Side-chain substitutions in a minibinder against a Methanofollis chagasin domain protein

The target is the proteinase inhibitor I42 chagasin domain-containing protein from Methanofollis.

Target sequence: MKAWICLFLMAAAITAGCTGAPESVTVGVEENGTEVAVALGGQVTIRLPEDPSTGDEWQTDLSDGLVVVDERRTPGWREWTVEAFEPGTHRFSAYLTGRFDPPSSAEEWYTISLRFVG

Starting binder sequence: SEERERRIRRGLEEFLRLVRRLKNEEVLREVTYEELRAIRYRYYAIIPGNERALRIYRRKMKFLYEEKLRVRQQ

The two are predicted to dock like this:
């Protein structure tokens, strides 16, 4: 860890460690088209099937209040972990297409509303 | 209030200095996701009710996370 980062993180780590462990929720295809509640400051992991050998990958479209804080590929799956900057309902959408294809060419879509409550 | 606005301005200035250092790809490659999350929490909600400061914060943090994902995939 770089020394200048340590200075910033020591103050932040003390604050984060005292006031709120994030609540974690994992969702997938079964939650498509639904709304899920999560604690403000919590994380949502979206886990969807993906086979890159087909040439198709999930392309994401998130509302402004969300940030992807991690992204992972495991055999047969793609995962995103998201958090919100502010309370309220935020949208995570994805469509399964070739990497350079427009969204209108997708035959499979995912959308979920994430309500961050504080 | 003038003190609240001063606090917002100072927090935003500190945040932007940090973002400038993290725009360097070599630095960003070495920073972990846990460290980025800690930086985000330190500056989270730079003071409720200041939409301009919040928009700047969101834009910069999204940029950093997107760049971190990109450089990780190299």
């Amino acid at each position: 860890m770089k020394a200048w980062i340590c200075l910033f993180l020591m103050a932040a780590a003390i604050t984060a460690g005292c006031t709120g462990a994030p609540e974690s929720v994992t969702v997938g295809v079964e939650e498509n088209g639904t709304e899920v509640a999560v604690a403000l400051g919590g994380q949502v992991t979206i886990r969807l099937p993906e086979d890159p050998s087909t040439g198709d990958e999930w392309q994401t479209d998130l509302s402004d209040g969300l940030v992807v804080v991690d992204e992972r590929r495991t055999p047969g799956w793609r995962e995103w972990t998201v958090e919100a900057f502010e309370p309220g309902t935020h949208r995570f959408s994805a469509y399964l297409t070739g990497r350079f294809d427009p969204p209108s060419s997708a035959e499979e879509w995912y959308t979920i509303s994430l309500r961050f409550v504080g | 209030s003038e003190e609240r606005e001063r606090r917002i301005r100072r927090g935003l200035e500190e945040f932007l200095r940090l973002v400038r250092r993290l725009k360097n790809e070599e630095v960003l490659r070495e920073v972990t996701y846990e460290e980025l999350r800690a930086i985000r929490y330190r500056y989270y909600a730079i003071i409720p009710g200041n939409e301009r400061a919040l928009r700047i914060y969101r834009r910069k943090m999204k940029f950093l996370y997107e760049e971190k994902l990109r450089v990780r995939q190299q």

Every structure and binding effect here is computed rather than measured.

The first step is R10E, in the binder's first helix. This mutant should bind less avidly than the starting design, which remains the baseline, the best design so far. The substitution reverses a charge, but neither version has a reliable placement on the target, so contacts cannot explain the loss.

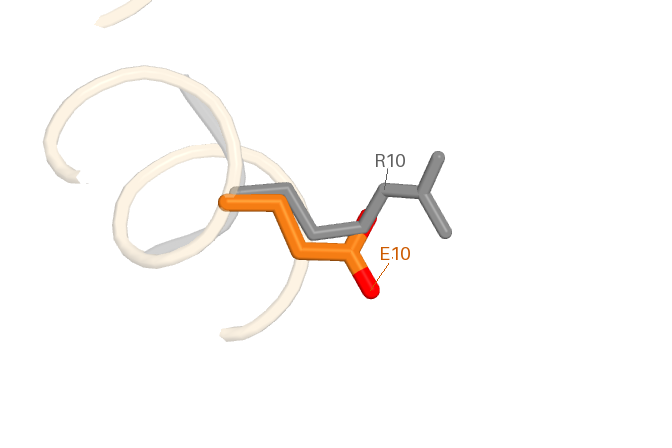
R10E, with the old side chain gray and the new one orange; target residues, otherwise blue, are too distant to appear. Here and below, any dashes link polar atoms that lie close in one sampled model; some don't hold up in repeat predictions, and the text doesn't count them.

Next come Y33L in helix 3 and R58L in helix 4, which together weaken predicted affinity. Leucines replace an aromatic ring and a positive charge. With no dependable model of either complex, neither can be singled out, and both are dropped.

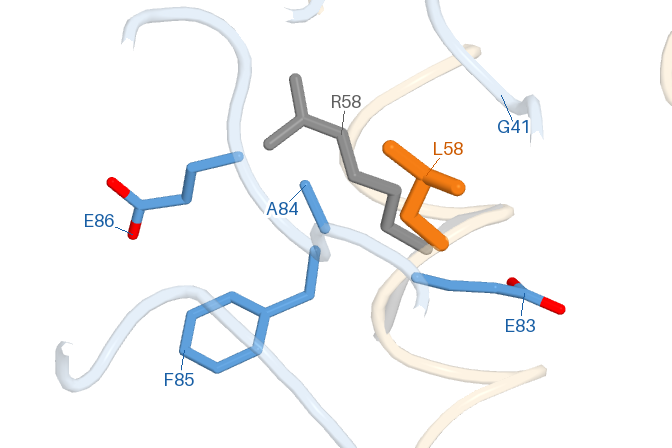
R58L near target residues G41, E83, F85 and E86.

After R37G, in helix 3, predicted binding deteriorates. Glycine tends to destabilize helices, which may be the cost, though the binder's placement is still too uncertain to say. The baseline stays.

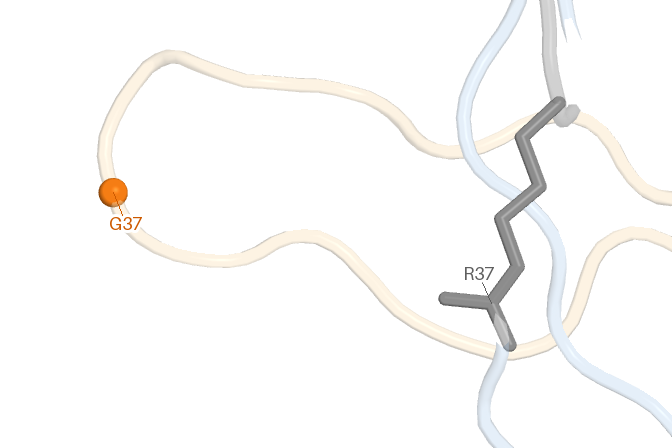
R37G, with no target residue close enough to draw.

With Y65L and R72F, both in helix 4, the binder is expected to bind less tightly. The pair trades a hydroxyl and a charge for purely hydrophobic side chains. Again there are no trustworthy contacts to interpret, and the starting design stands.

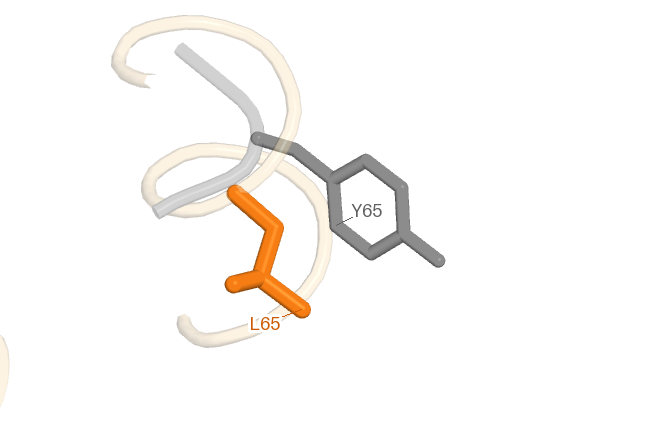
Y65L, with no target residue in drawing range.

Our calculations indicate that R37Q strongly favors complex formation. The binder now settles into a well-defined position, with Q37 on helix 3 hydrogen bonding to E83 on a target strand. Glutamine is shorter than arginine and suits a helix better than glycine, so it may offer a polar contact that fits these surroundings. This variant becomes the baseline.

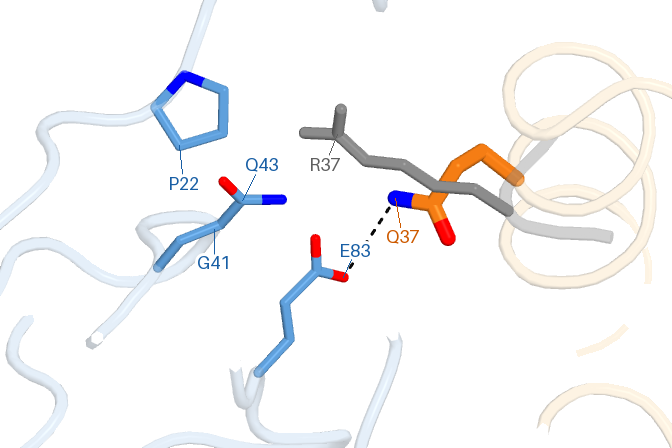
R37Q beside target residues P22, G41, Q43 and E83.

The mutant carrying E14V and Y65F should bind far less avidly than the baseline. Beforehand, E14 on helix 1 rests against target F8, and Y65 on helix 4 against target V67 and V69. Afterward the binder cannot be placed reliably. Losing either the glutamate or the tyrosine hydroxyl could be responsible, and neither substitution is kept.

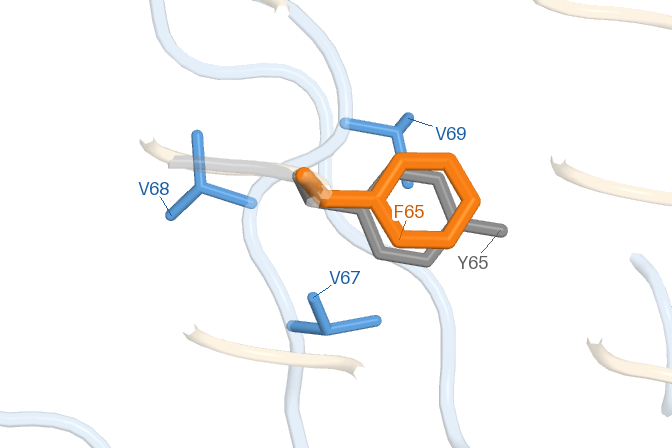
Y65F beside target residues V67, V68 and V69.

Pairing R40A with L69F improves predicted affinity. On helix 3, A40 gives up the arginine's salt bridge to target E83 but still touches target F85. On helix 4, F69 lies against target V69 and D70, as leucine does.

Elsewhere, binder Q37 gains contact with target G41 and a hydrogen bond to the target's A84 backbone, and binder Y41 reaches target L40. Binder E30, R42 and K62 lose their links to target K2, L9 and D64, respectively. A smaller residue at 40 may let helix 3 nestle against the target's loops, though the pair is tested only together. Both substitutions enter the baseline.

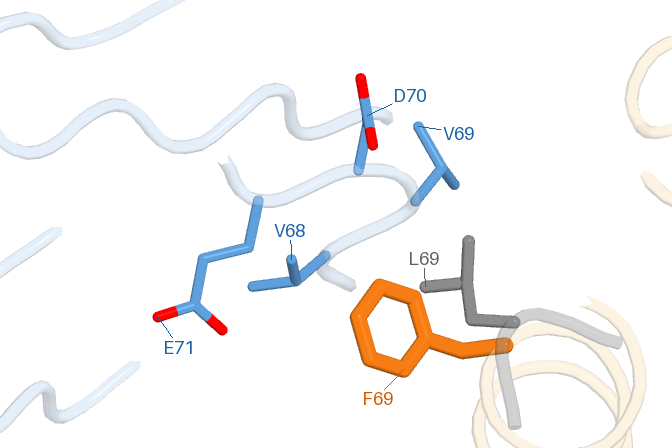
L69F alongside target residues V68, V69, D70 and E71.

After Y43L and Y57K, predicted binding deteriorates sharply. In the baseline, Y43 on helix 3 touches target F8, while Y57 on helix 4 lies against target F85 and E86 and hydrogen bonds to the F85 backbone. Without the two rings, no convincing bound arrangement emerges, perhaps because neither replacement offers the same broad, rigid surface. Both tyrosines stay.

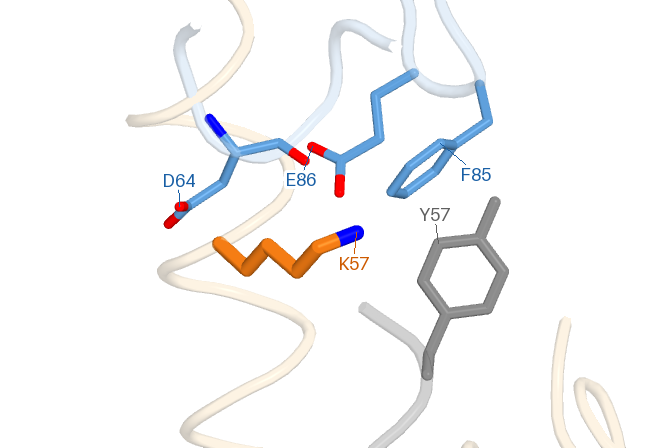
Y57K near target residues D64, F85 and E86.

With E25P and Q37R, the binder is expected to bind more tightly. Position 25, in helix 2, has no lasting target contact either way. The restored R37 still touches target G41, exchanges a hydrogen bond to the target's A84 backbone for one to the G41 backbone, and adds packing and a salt bridge with target E83. Binder K62 also reaches target F85.

Arginine may fit better now that binder R40 no longer competes for E83, although the proline could contribute by shaping the fold. Both substitutions carry forward.

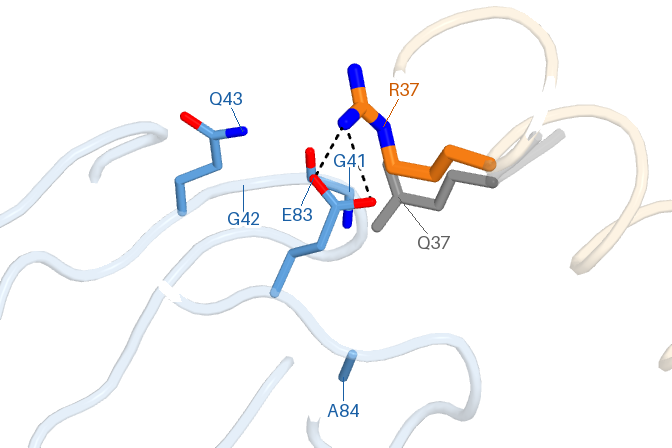
Q37R among target residues G41, Q43, E83 and A84.

Our calculations indicate that Y57L with R72W strongly disfavors complex formation. Both sit in helix 4. L57 only grazes target F85, losing the tyrosine's backbone hydrogen bond and its contact with target E86. Binder R72 hydrogen bonds to the target's V69 backbone and forms a salt bridge with target D70, whereas W72 makes no consistent contact. Hydrophobic bulk seems a poor replacement for these polar links, and the baseline holds.

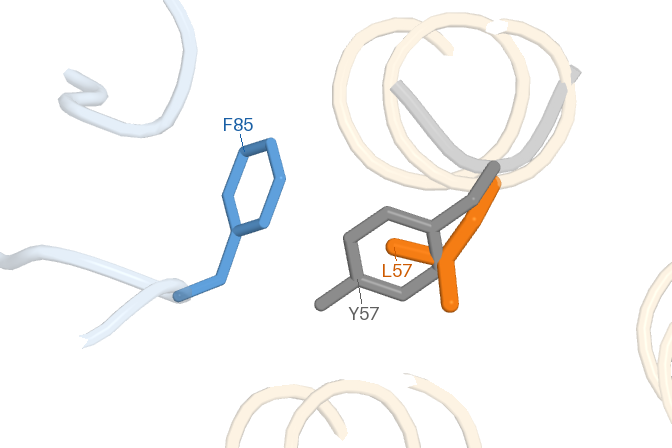
Y57L next to target residue F85.

The mutant with R10E and F69L should bind about as well as the baseline. Position 10 has no steady contact with either charge. Binder F69 lies across target V68, V69 and D70, which leucine only brushes. New salt bridges from binder R58 and K62 to target D64 may offset that loss. Neither substitution is adopted.

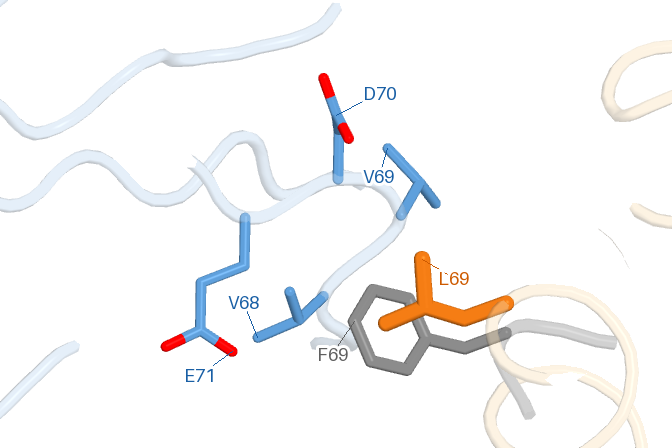
F69L alongside target residues V68, V69, D70 and E71.

Combining R20E with F69L leaves predicted affinity roughly as it is. Position 20, in helix 1, makes no lasting contact before or after. Leucine again skims the target strand, while binder R58 and K62 again pair with target D64. The ring at 69 looks dispensable in this setting, though the baseline keeps it.

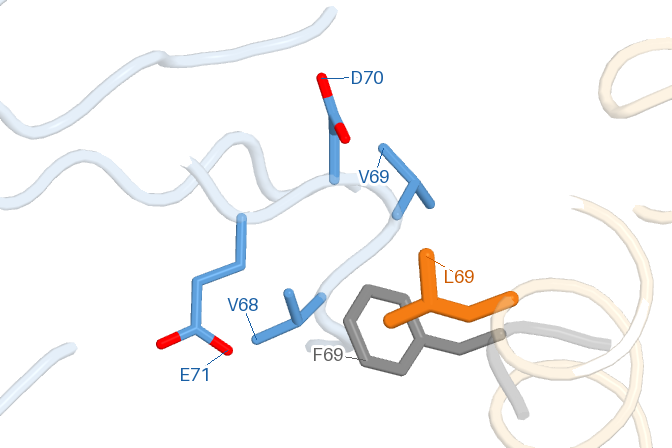
F69L with the target stretch from V68 to E71.

After E66Q, in helix 4, predicted binding deteriorates. Neither residue holds a steady target contact, and binder K62 gains a salt bridge to target D64, so the contacts do not explain the result. The glutamate might help stabilize its own positively charged helix, and it is retained.

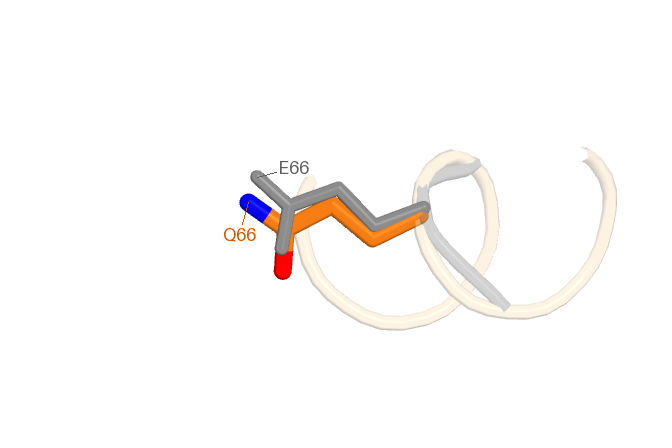
E66Q, with no target residue near enough to show.

With Y41F and F69L, the binder is expected to bind about as tightly as before. On helix 3, Y41 touches target L40, F85, E86 and P87 and hydrogen bonds to the target's A84 backbone. F41 loses that bond and the P87 contact but keeps the rest, suggesting that the ring matters more than the hydroxyl. The looser L69 and the salt bridges to target D64 recur. The baseline is unchanged.

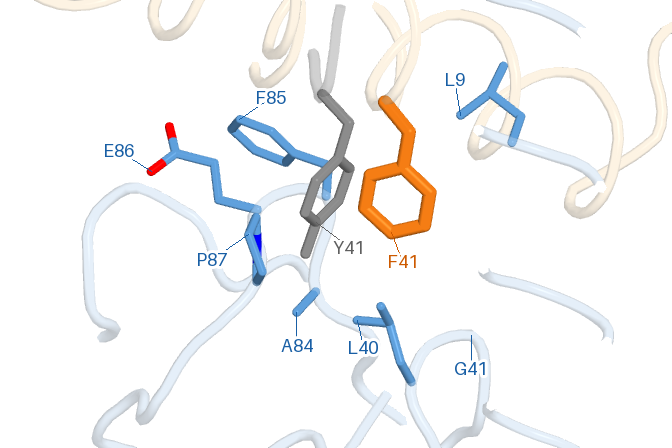
Y41F among target residues L40, A84, F85, E86 and P87.

Our calculations indicate that R20E alone is roughly neutral toward complex formation. Neither side chain engages the target consistently, and R20 stays. This also supports reading F69L as nearly neutral in its earlier pairing with R20E.

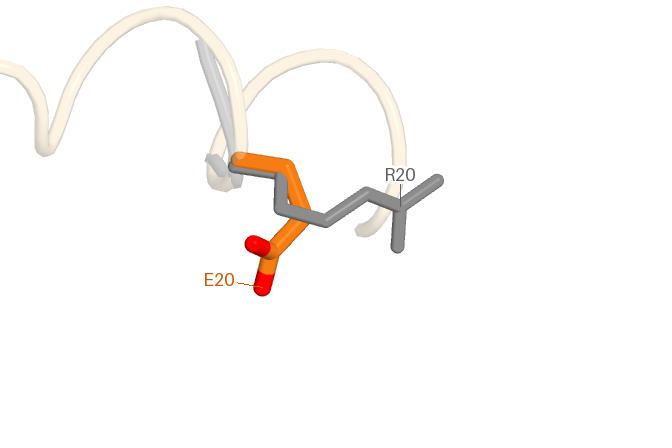
R20E, with no target residue within drawing distance.

The mutant with Y44Q and M61I should bind far less avidly than the baseline. On helix 3, Y44 covers target E86 and P87, while glutamine reaches only E86. On helix 4, both methionine and isoleucine touch target F85. However, binder A40 loses its contact with F85, and binder Y57 its hydrogen bond to that residue's backbone. The missing ring, the branched isoleucine or both may disturb the fit around this loop. Neither is kept.

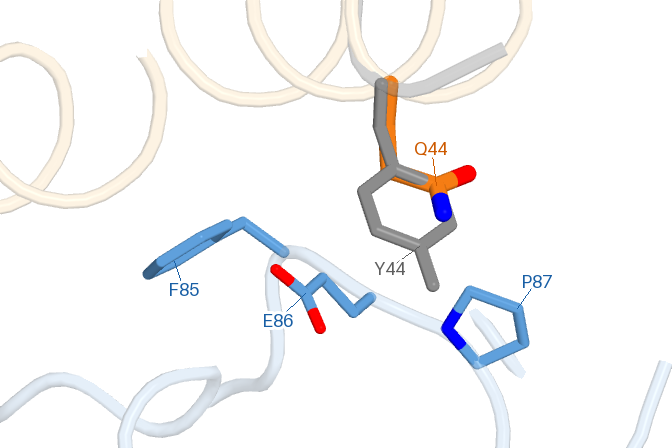
Y44Q beside target residues F85, E86 and P87.

Together, R58L and Y65W greatly weaken predicted affinity. In the baseline's helix 4, R58 lies against target F85 and E86 and forms a salt bridge with the latter. Binder Y65 touches target V67, V69, E83 and F85 and hydrogen bonds to E83. The variant has no reliable placement and is set aside. Leucine cannot supply the charge, and tryptophan may be too bulky, but their effects cannot be separated.

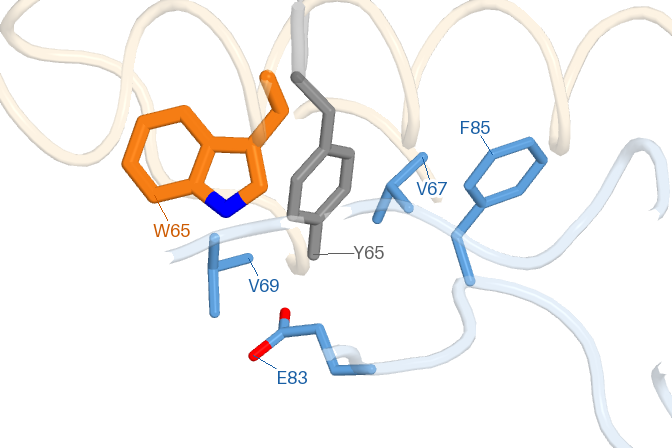
Y65W among target residues V67, V69, E83 and F85.

After Y33T, predicted binding deteriorates steeply. From helix 3, Y33 rests on target V69 and hydrogen bonds to its backbone. Threonine keeps neither interaction, probably because it is too short. Binder R37 and Y65 also stop packing against target E83, and binder K62 leaves target F85, suggesting that this tyrosine helps seat both helices. Y33 stays.

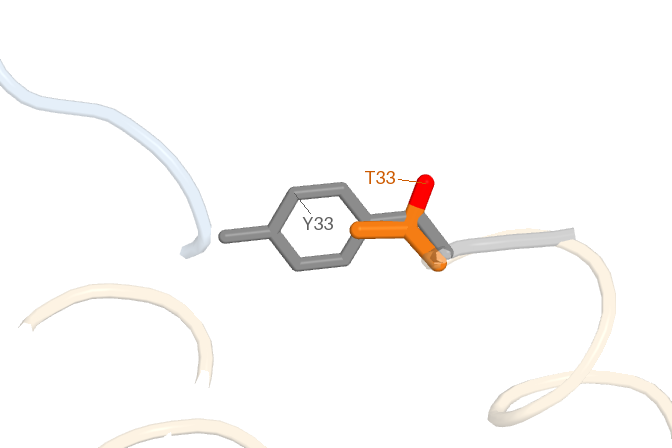
Y33T, with no target residue close enough to appear.

With Y33F and Y65N, the binder is expected to bind far less tightly. Phenylalanine lacks the hydroxyl available for bonding to the target's V69 backbone, and asparagine lacks the ring that lies against target V67, V69 and F85. Either loss might explain why the modelled complex becomes uncertain, and the baseline remains.

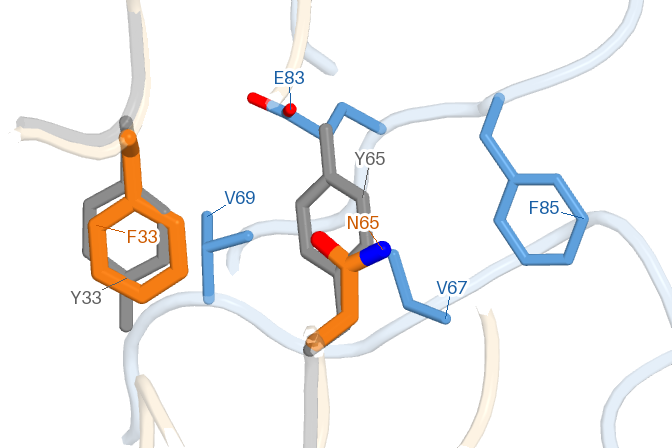
Y65N and Y33F with target residues V67, V69, E83 and F85.

The best design of the series carries E25P, R40A and L69F, with position 37 back at its original arginine. It is predicted to bind far better than the start, through a confidently modelled interface.

Final binder sequence: SEERERRIRRGLEEFLRLVRRLKNPEVLREVTYEELRAIAYRYYAIIPGNERALRIYRRKMKFLYEEKFRVRQQ

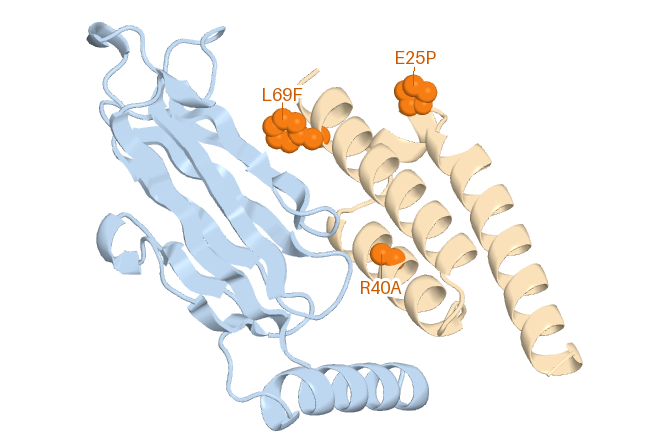
The final complex, with the target pale blue, the binder pale orange and the side chains that differ from the start as orange spheres.

The predictions favor a binder whose helices 3 and 4 surround the target's F85 loop and reach the strand from V67 to D70. Binder A40, Y41, Y57, R58, M61, K62 and Y65 all touch target F85, with binder Y44 covering the loop just beyond. Binder Y33, Y65, F69 and R72 hold the strand. Around this largely hydrophobic patch, binder R37, R58 and R72 pair with target E83, E86 and D70, respectively.

On the binder, the clearest single preference is for tyrosine at 33. Tyrosines at 44, 57 and 65, methionine at 61 and arginines at 58 and 72 also look worth keeping, though that evidence comes from paired substitutions. Position 37 favors glutamine in the starting context, while arginine works in a design with a small residue at 40. Phenylalanine appears tolerated at 41, as does leucine at 69. The predictions argue against shrinking the interface tyrosines, swapping the salt-bridging arginines of helix 4 for hydrophobic residues, placing glycine at 37, or assuming that a residue without target contacts, such as E66, is free to change.